Interviewer: The target is an IPExxxVDY family protein from a Bacteroidales bacterium: MAASKKQILKDEPTEFKLLAIASSLSISQMAWNINRACTFSLSHNTELEDILGFPSFTDRQTYAGRVITLIGNKVTGKVLHAKLSNIDFLMEISGNTDEQFIADTLKQLKTINGIQVITQVQPSFLKLKEPYCVE

The starting minibinder is: MSDLEEVKRELREFFEENVPDLGRYLQQIFDVPDEPEEPEDYEEKAKLIKSIMSGAASKASRRFHRENRRLIRRLLREVRRR

The two are predicted to dock like this:
């Protein structure tokens, strides 16, 4: 019977992690500081910005199998995730996302002057089933 | 004033309306901290700035093409009338 074909076609959810950042820095200041502190290579993601309506920066190049995306949660007149109304930025880490990498990234981000709060958020809290940006 | 001159005026106004978008991208560029802490910071800042500039150029081109299509068709009609 065709049960094996359906199992082969069964989607596996893309692994991703979300970090929430409260800060008065502008998104360009945040992107620069993250690149410096974490040795990432965030660059402007015009396609995602056009889709979402929120400023977006992405690094597809520093790590094989990982995508790092910084998204502004607020613009004049609207908020991307209303459940996070006190959060200014989201950092999404999709693909190969081991816990040591997340822990190291959090440690590095905490060295940045101008971050008031940084915490991990479960995607399910925002009802997100898919990352904003994949390979 | 001819119909052709009116279309030219509309094109000038269209270009003038795109200046506020450019100002926003310029602010994003100016917000990149300009004081280097290490020599390699210059190269990394330049890469970040170039990505913002590339985004601005891409957006201006797409916005210009979409919004200008009507005006270009109108201009071509007026040229053919002559």
């Amino acid at each position: 019977m065709a049960a094996s074909k359906k199992q082969i076609l069964k989607d596996e959810p893309t692994e991703f992690k979300l970090l929430a950042i409260a800060s008065s820095l502008s998104i360009s200041q945040m992107a620069w500081n993250i690149n410096r502190a974490c040795t990432f290579s965030l660059s402007h993601n015009t396609e995602l910005e056009d889709i979402l309506g929120f400023p977006s920066f992405t690094d597809r190049q520093t790590y094989a199998g990982r995508v790092i995306t910084l998204i502004g949660n607020k613009v004049t007149g609207k908020v991307l995730h209303a459940k996070l109304s006190n959060i200014d930025f989201l950092m999404e880490i999709s693909g190969n996302t081991d816990e040591q990498f997340i822990a190291d990234t959090l440690k590095q981000l905490k060295t940045i002057n101008g971050i008031q709060v940084i915490t991990q958020v479960q995607p399910s809290f925002l009802k997100l089933k898919e990352p904003y940006c994949v390979e | 004033m001819s119909d052709l001159e009116e279309v030219k005026r509309e094109l000038r106004e269209f270009f003038e309306e795109n200046v506020p978008d450019l100002g926003r991208y310029l602010q994003q560029i100016f917000d990149v901290p300009d004081e280097p802490e290490e020599p390699e910071d210059y190269e990394e800042k330049a890469k970040l700035i170039k990505s913002i500039m590339s985004g601005a150029a891409s957006k201006a081109s797409r916005r210009f093409h979409r919004e200008n299509r009507r005006l270009i068709r109108r201009l071509l009609r007026e040229v053919r009338r002559r």

Designer: Every structure and binding effect here is computed rather than measured.

Interviewer: Does changing the binder's glutamine 28 to tyrosine and glutamate 44 to glutamine compromise recognition?

Designer: No, predicted recognition improves, and both carry forward. Tyr28 keeps the backbone hydrogen bond to target Ser28. It also packs against the target's Ile27, His44, Glu49 and Pro55 and hydrogen-bonds to Glu49, so a ring with a polar tip seems to suit this mixed surface. Gln44 still rests on target Trp32.

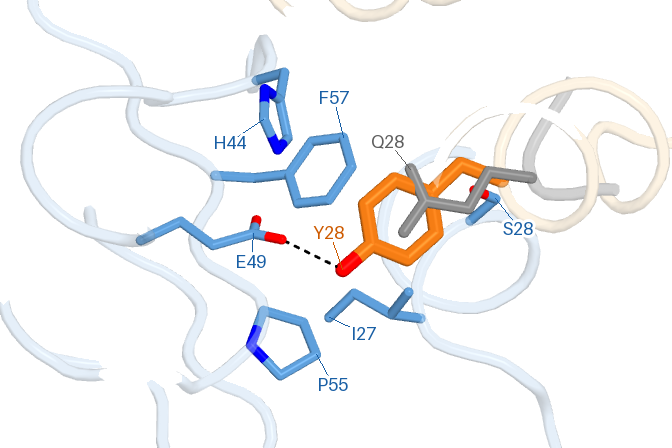
Glutamine 28 to tyrosine, with the old side chain gray, the new one orange, and target residues including Ile27, His44 and Glu49 blue. Here and below, any dashes link polar atoms that lie close in one sampled model; the text follows the consensus of the predictions, so the two can differ.

Interviewer: How is binding affected by glutamate 37 to tyrosine, aspartate 41 to leucine and serine 51 to tyrosine?

Designer: Very negatively in the prediction, with no reliable pose. Leucine cannot replace Asp41's salt bridge to target Arg36, and tyrosine may crowd the spot where Ser51 hydrogen-bonds to target His44's backbone.

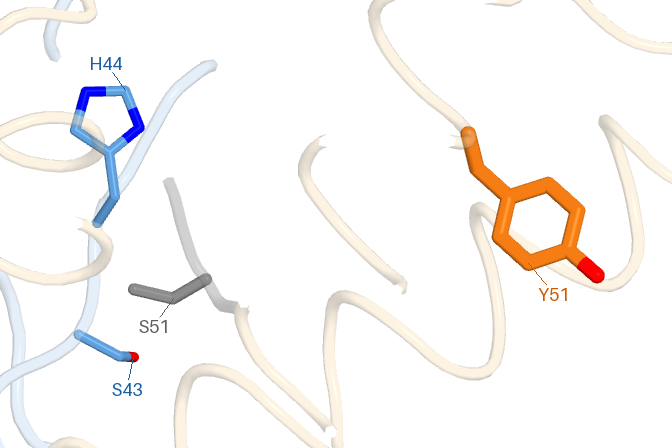
Serine 51 to tyrosine, overlaid on the earlier pose beside target Ser43 and His44.

Interviewer: Is arginine 24 to tryptophan, with glutamine 44 to arginine and lysine 45 to asparagine, an improvement?

Designer: No, it's a large predicted setback, without a convincing complex. Tryptophan cannot form Arg24's salt bridge to target Glu49, and the other substitutions alter side chains lying against target Trp32.

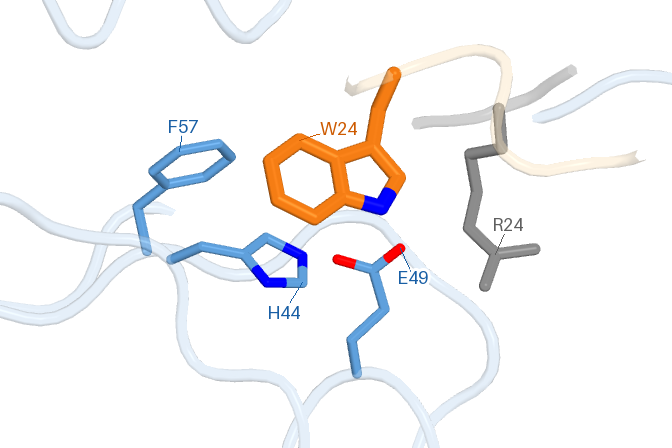
Arginine 24 to tryptophan, overlaid on the earlier pose near target His44, Glu49 and Phe57.

Interviewer: Does proline 33 to leucine, with aspartate 41 to tyrosine and serine 51 to alanine, outperform the best design so far?

Designer: No, it's predicted to underperform badly, and its placement is uncertain. Pro33 packed against target Trp32, while the other substitutions remove the charge facing target Arg36 and the hydroxyl beside target His44. Any of them could matter.

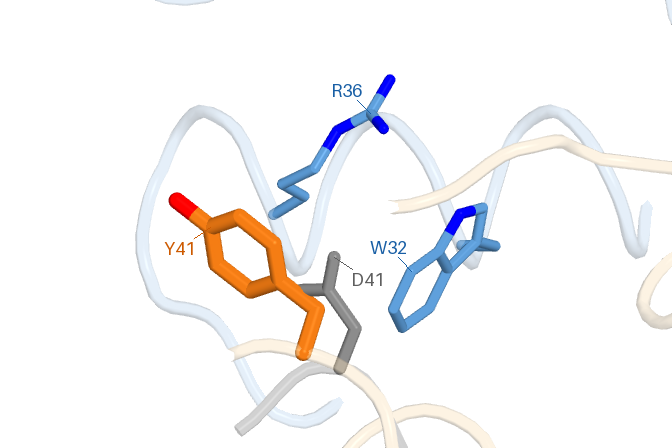
Aspartate 41 to tyrosine, with target Trp32 and Arg36.

Interviewer: Do arginine 24 to tyrosine and aspartate 31 to tyrosine raise, lower or preserve binding?

Designer: They lower predicted binding sharply, leaving no dependable pose. The charge pairing with target Glu49 goes again, and a bulky ring replaces the small aspartate that hydrogen-bonded to target Ser26.

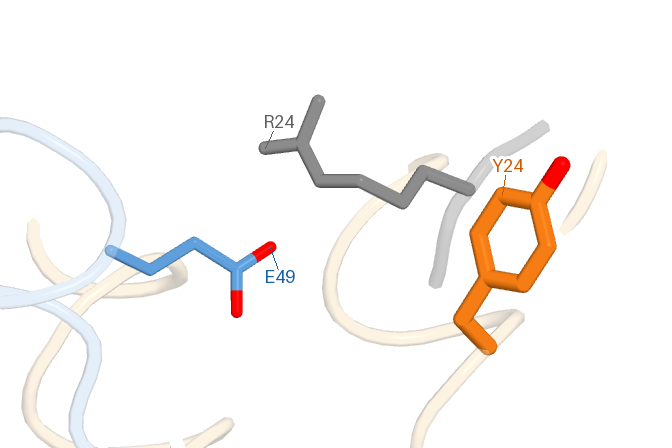
Arginine 24 to tyrosine, overlaid on the earlier pose near target Glu49.

Interviewer: Imagine only aspartate 41 to glutamate and glycine 55 to serine. How would affinity compare?

Designer: Predicted affinity is higher, and both are kept. Gly55 only grazed the target's His44 and Thr46, whereas serine's hydroxyl can hydrogen-bond to both. Glu41 still packs against the target's Trp32 and Arg36, though without the salt bridge in this model. Binder Gln44 also gains a hydrogen bond to target Asn35's backbone.

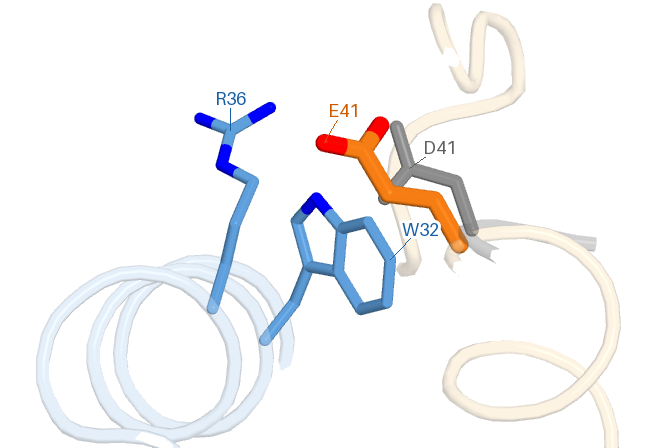
Aspartate 41 to glutamate, with target Trp32 and Arg36.

Interviewer: Do aspartate 31 to leucine, glutamine 44 to leucine and isoleucine 52 to lysine compromise recognition?

Designer: Yes, severely in the prediction, which finds no trustworthy pose. Leucine side chains cannot make the hydrogen bonds to the target's Ser26 and Asn35, and lysine brings a charge where Ile52 made a hydrophobic contact with target Phe57.

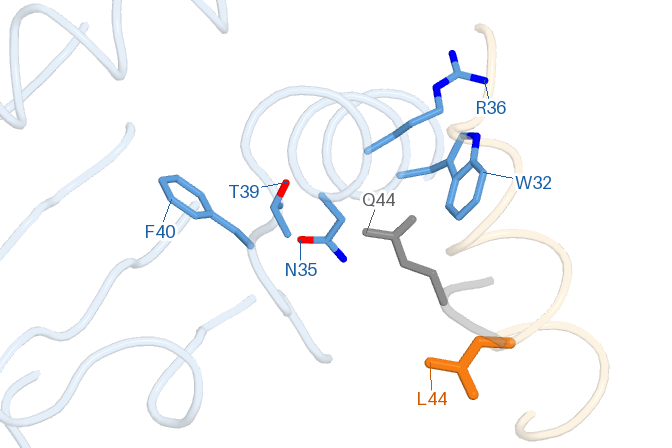
Glutamine 44 to leucine, overlaid on the earlier pose near target Trp32, Asn35 and Arg36.

Interviewer: How is binding affected by tyrosine 28 to tryptophan and lysine 45 to arginine?

Designer: Predicted binding suffers greatly, with no clear docking position. Both look conservative, but tryptophan is larger and lacks a hydroxyl for target Glu49. Arginine may also fit differently where Lys45 lay on target Trp32.

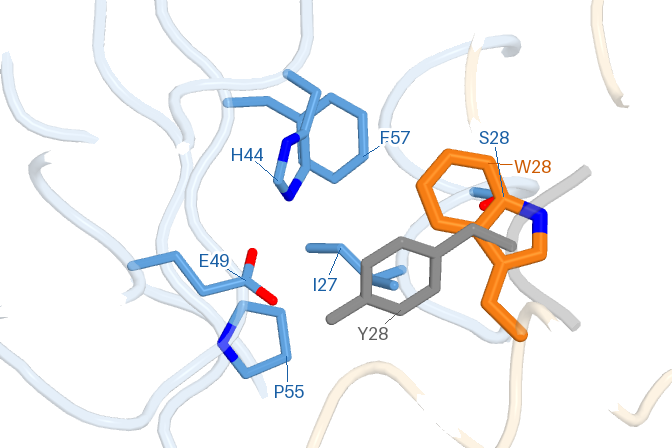
Tyrosine 28 to tryptophan, overlaid on the earlier pose among target Ile27, His44, Glu49 and Pro55.

Interviewer: Is lysine 47 to methionine with leucine 48 to tyrosine an improvement?

Designer: No, it's predicted to be much worse. Met47 loses lysine's hydrogen bond to target Ser41. Leu48 nestled among the target's Ala31, Trp32 and Phe57; tyrosine keeps only Phe57 of these and hydrogen-bonds to target Ser28. Binder Gln44 also loses its bond to target Asn35. New packing elsewhere apparently cannot compensate.

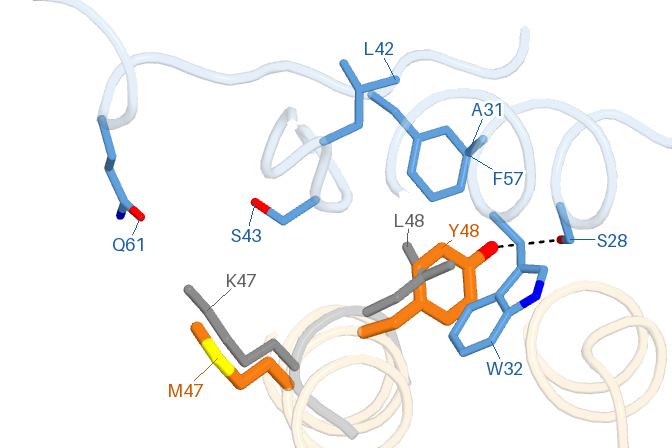
Leucine 48 to tyrosine and lysine 47 to methionine, with target residues including Ser28, Ala31, Trp32 and Phe57.

Interviewer: Does arginine 24 to aspartate, with glutamate 41 to proline and lysine 59 to methionine, outperform the best design so far?

Designer: No, it falls far short in the prediction and has no credible pose. Salt bridges from Arg24 and Lys59 to the target's Glu49 and Asp50 become impossible, and aspartate may repel that acidic patch. Proline could also distort the binder's third helix.

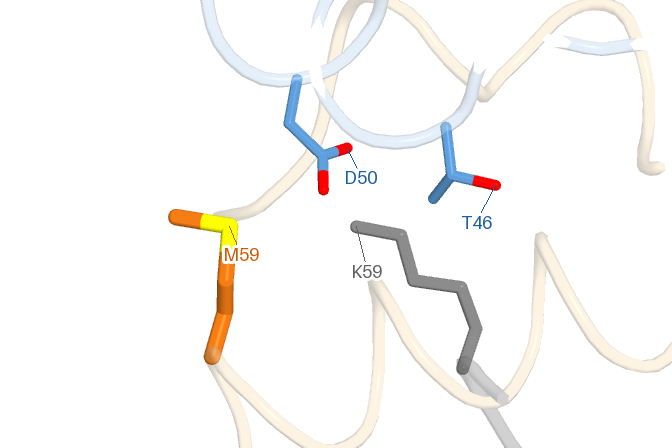
Lysine 59 to methionine, overlaid on the earlier pose near target Thr46 and Asp50.

Interviewer: Do tyrosine 25 to arginine and tyrosine 28 to lysine raise, lower or preserve binding?

Designer: They lower predicted binding greatly, and the arrangement is unresolved. Both rings packed against target His44, and flexible, charged chains probably cover it poorly.

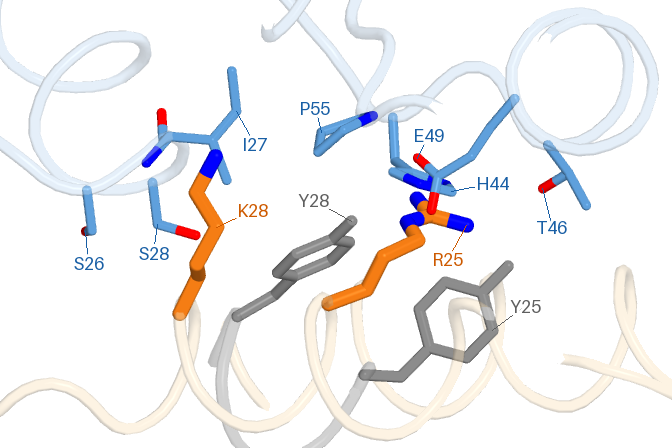
Tyrosine 28 to lysine and tyrosine 25 to arginine, overlaid on the earlier pose around target Ile27, His44 and Glu49.

Interviewer: Imagine aspartate 31 to histidine, glutamate 41 to threonine and isoleucine 52 to tryptophan. How would affinity compare?

Designer: Expected affinity is far lower, with no reliable complex. Acidic side chains disappear beside the target's Ser26 and Arg36. Tryptophan is hydrophobic like Ile52, but may be too large beside target Phe57.

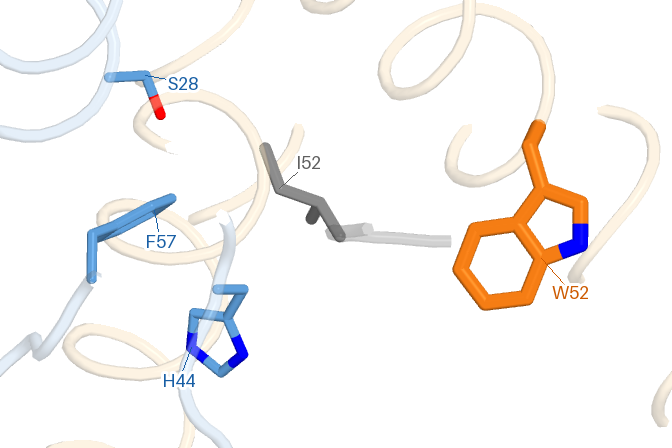
Isoleucine 52 to tryptophan, overlaid on the earlier pose near target Ser28, His44 and Phe57.

Interviewer: Do glutamine 27 to asparagine, proline 33 to valine and glutamate 40 to serine compromise recognition?

Designer: No, predicted recognition improves, and all three stay. Asn27 just brushes target Ser28, Ser40 has no stable target contact, and Val33 gives up proline's packing on the target's Gln29 and Trp32. However, the binder's Tyr28 and Val32 now pack against target Ser28, and its Asp31 against target Gln29. The second helix may settle better, although Tyr28 loses its packing on target Glu49.

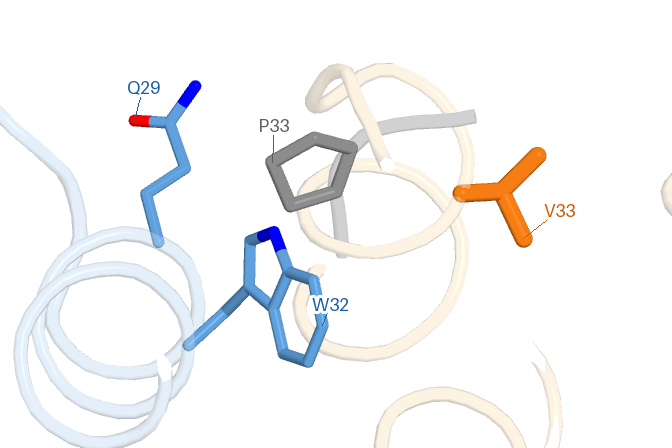
Proline 33 to valine, with target Gln29 and Trp32.

Interviewer: How is binding affected by glutamate 37 to histidine, methionine 53 to phenylalanine and arginine 63 to glutamate?

Designer: It isn't, really, in the prediction, so they aren't adopted. In the binder's loop, histidine rests on target Trp32 as glutamate did. The other two positions have no lasting target contact before or after.

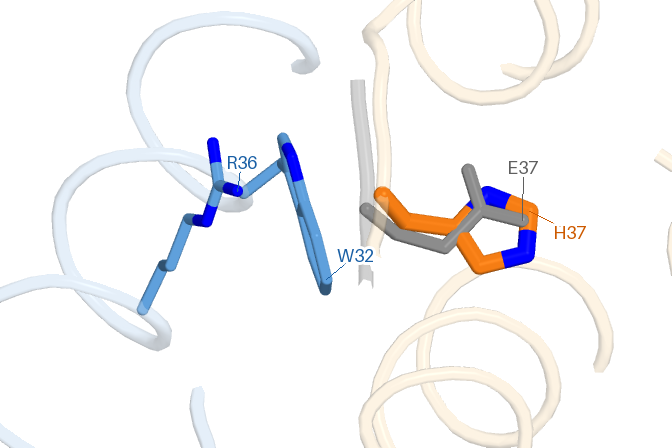
Glutamate 37 to histidine, with target Trp32 and Arg36.

Interviewer: Is arginine 9 to glutamate, with histidine 65 to leucine and asparagine 68 to methionine, an improvement?

Designer: Yes, a large predicted improvement, and all three are retained. Contacts don't explain it, since neither the old nor the new residues steadily touch the target. They sit in the binder's first and fourth helices and might stabilize its fold.

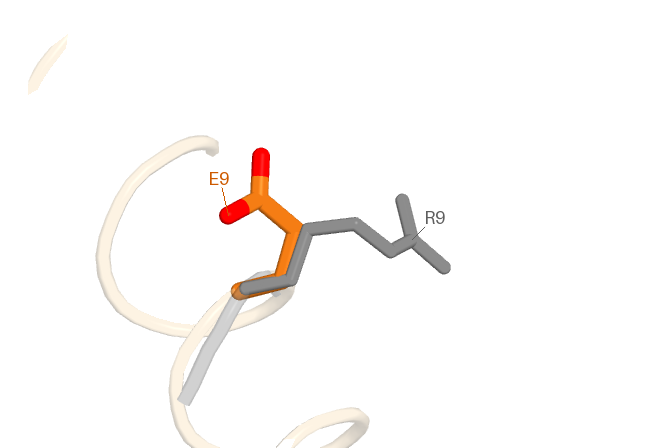
Arginine 9 to glutamate, with no target residue close enough to draw.

Interviewer: Does arginine 24 to proline, with glutamate 35 to histidine and proline 36 to lysine, outperform the best design so far?

Designer: No, it's predicted to underperform. Pro24 loses the salt bridge to target Glu49. In the loop, His35 keeps glutamate's hydrogen bond to target Asn33 but not the one to target Gln29. Lys36 only skims target Trp32, losing Pro36's backbone hydrogen bond, and the binder's Glu37 and Gln44 stop packing there.

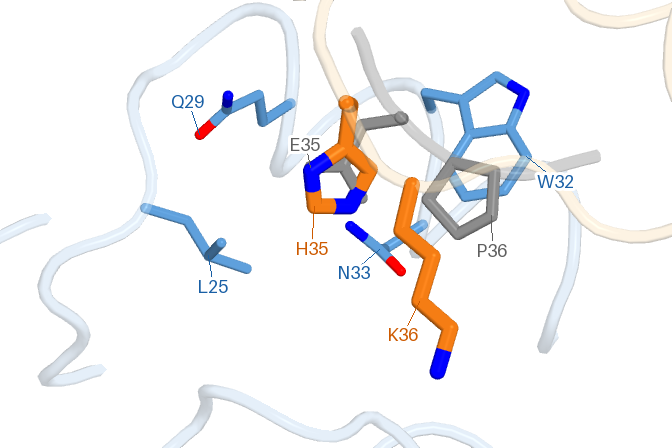
Glutamate 35 to histidine and proline 36 to lysine, with target residues including Gln29, Trp32 and Asn33.

Interviewer: Which design is best overall?

Designer: The one combining steps 1, 6, 13 and 15. It is predicted to bind far better than the start, with a confidently modelled interface: MSDLEEVKEELREFFEENVPDLGRYLNYIFDVVDEPEEPSEYEQKAKLIKSIMSSAASKASRRFLREMRRLIRRLLREVRRR

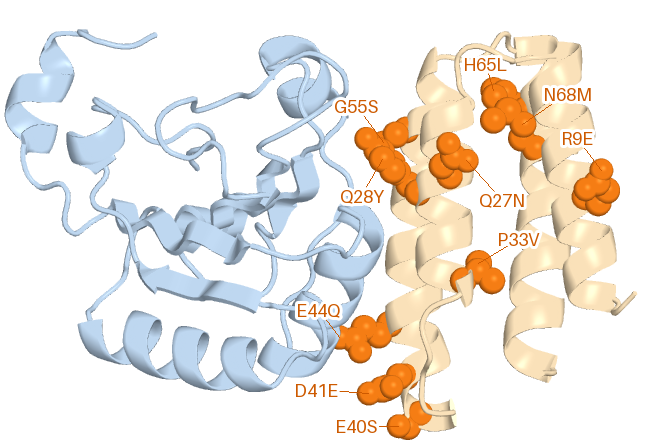
The final complex, with the target pale blue, the binder pale orange and side chains differing from the start as orange spheres.

Interviewer: What does this target want from a binder?

Designer: The predictions favor tyrosines at binder positions 25 and 28 against target His44, and medium-sized hydrophobic residues, Leu48 and Ile52, against target Phe57. Target Trp32 is covered by the binder's loop and its Glu41, Gln44, Lys45 and Leu48.

They also favor complementary charges: binder Arg24 and Lys59 for target Glu49 and Asp50, and an acid at 41 for target Arg36, a salt bridge present in the final model. Small serines at 51 and 55 hydrogen-bond to target His44, while the binder's Asp31, Glu35, Gln44 and Lys47 supply further hydrogen bonds.

Avoid removing those charges, making polar contacts hydrophobic, or forcing larger rings into positions 28, 48, 51 and 52. Positions away from the interface deserve attention too. Because substitutions always came in groups, each single-position preference remains an inference.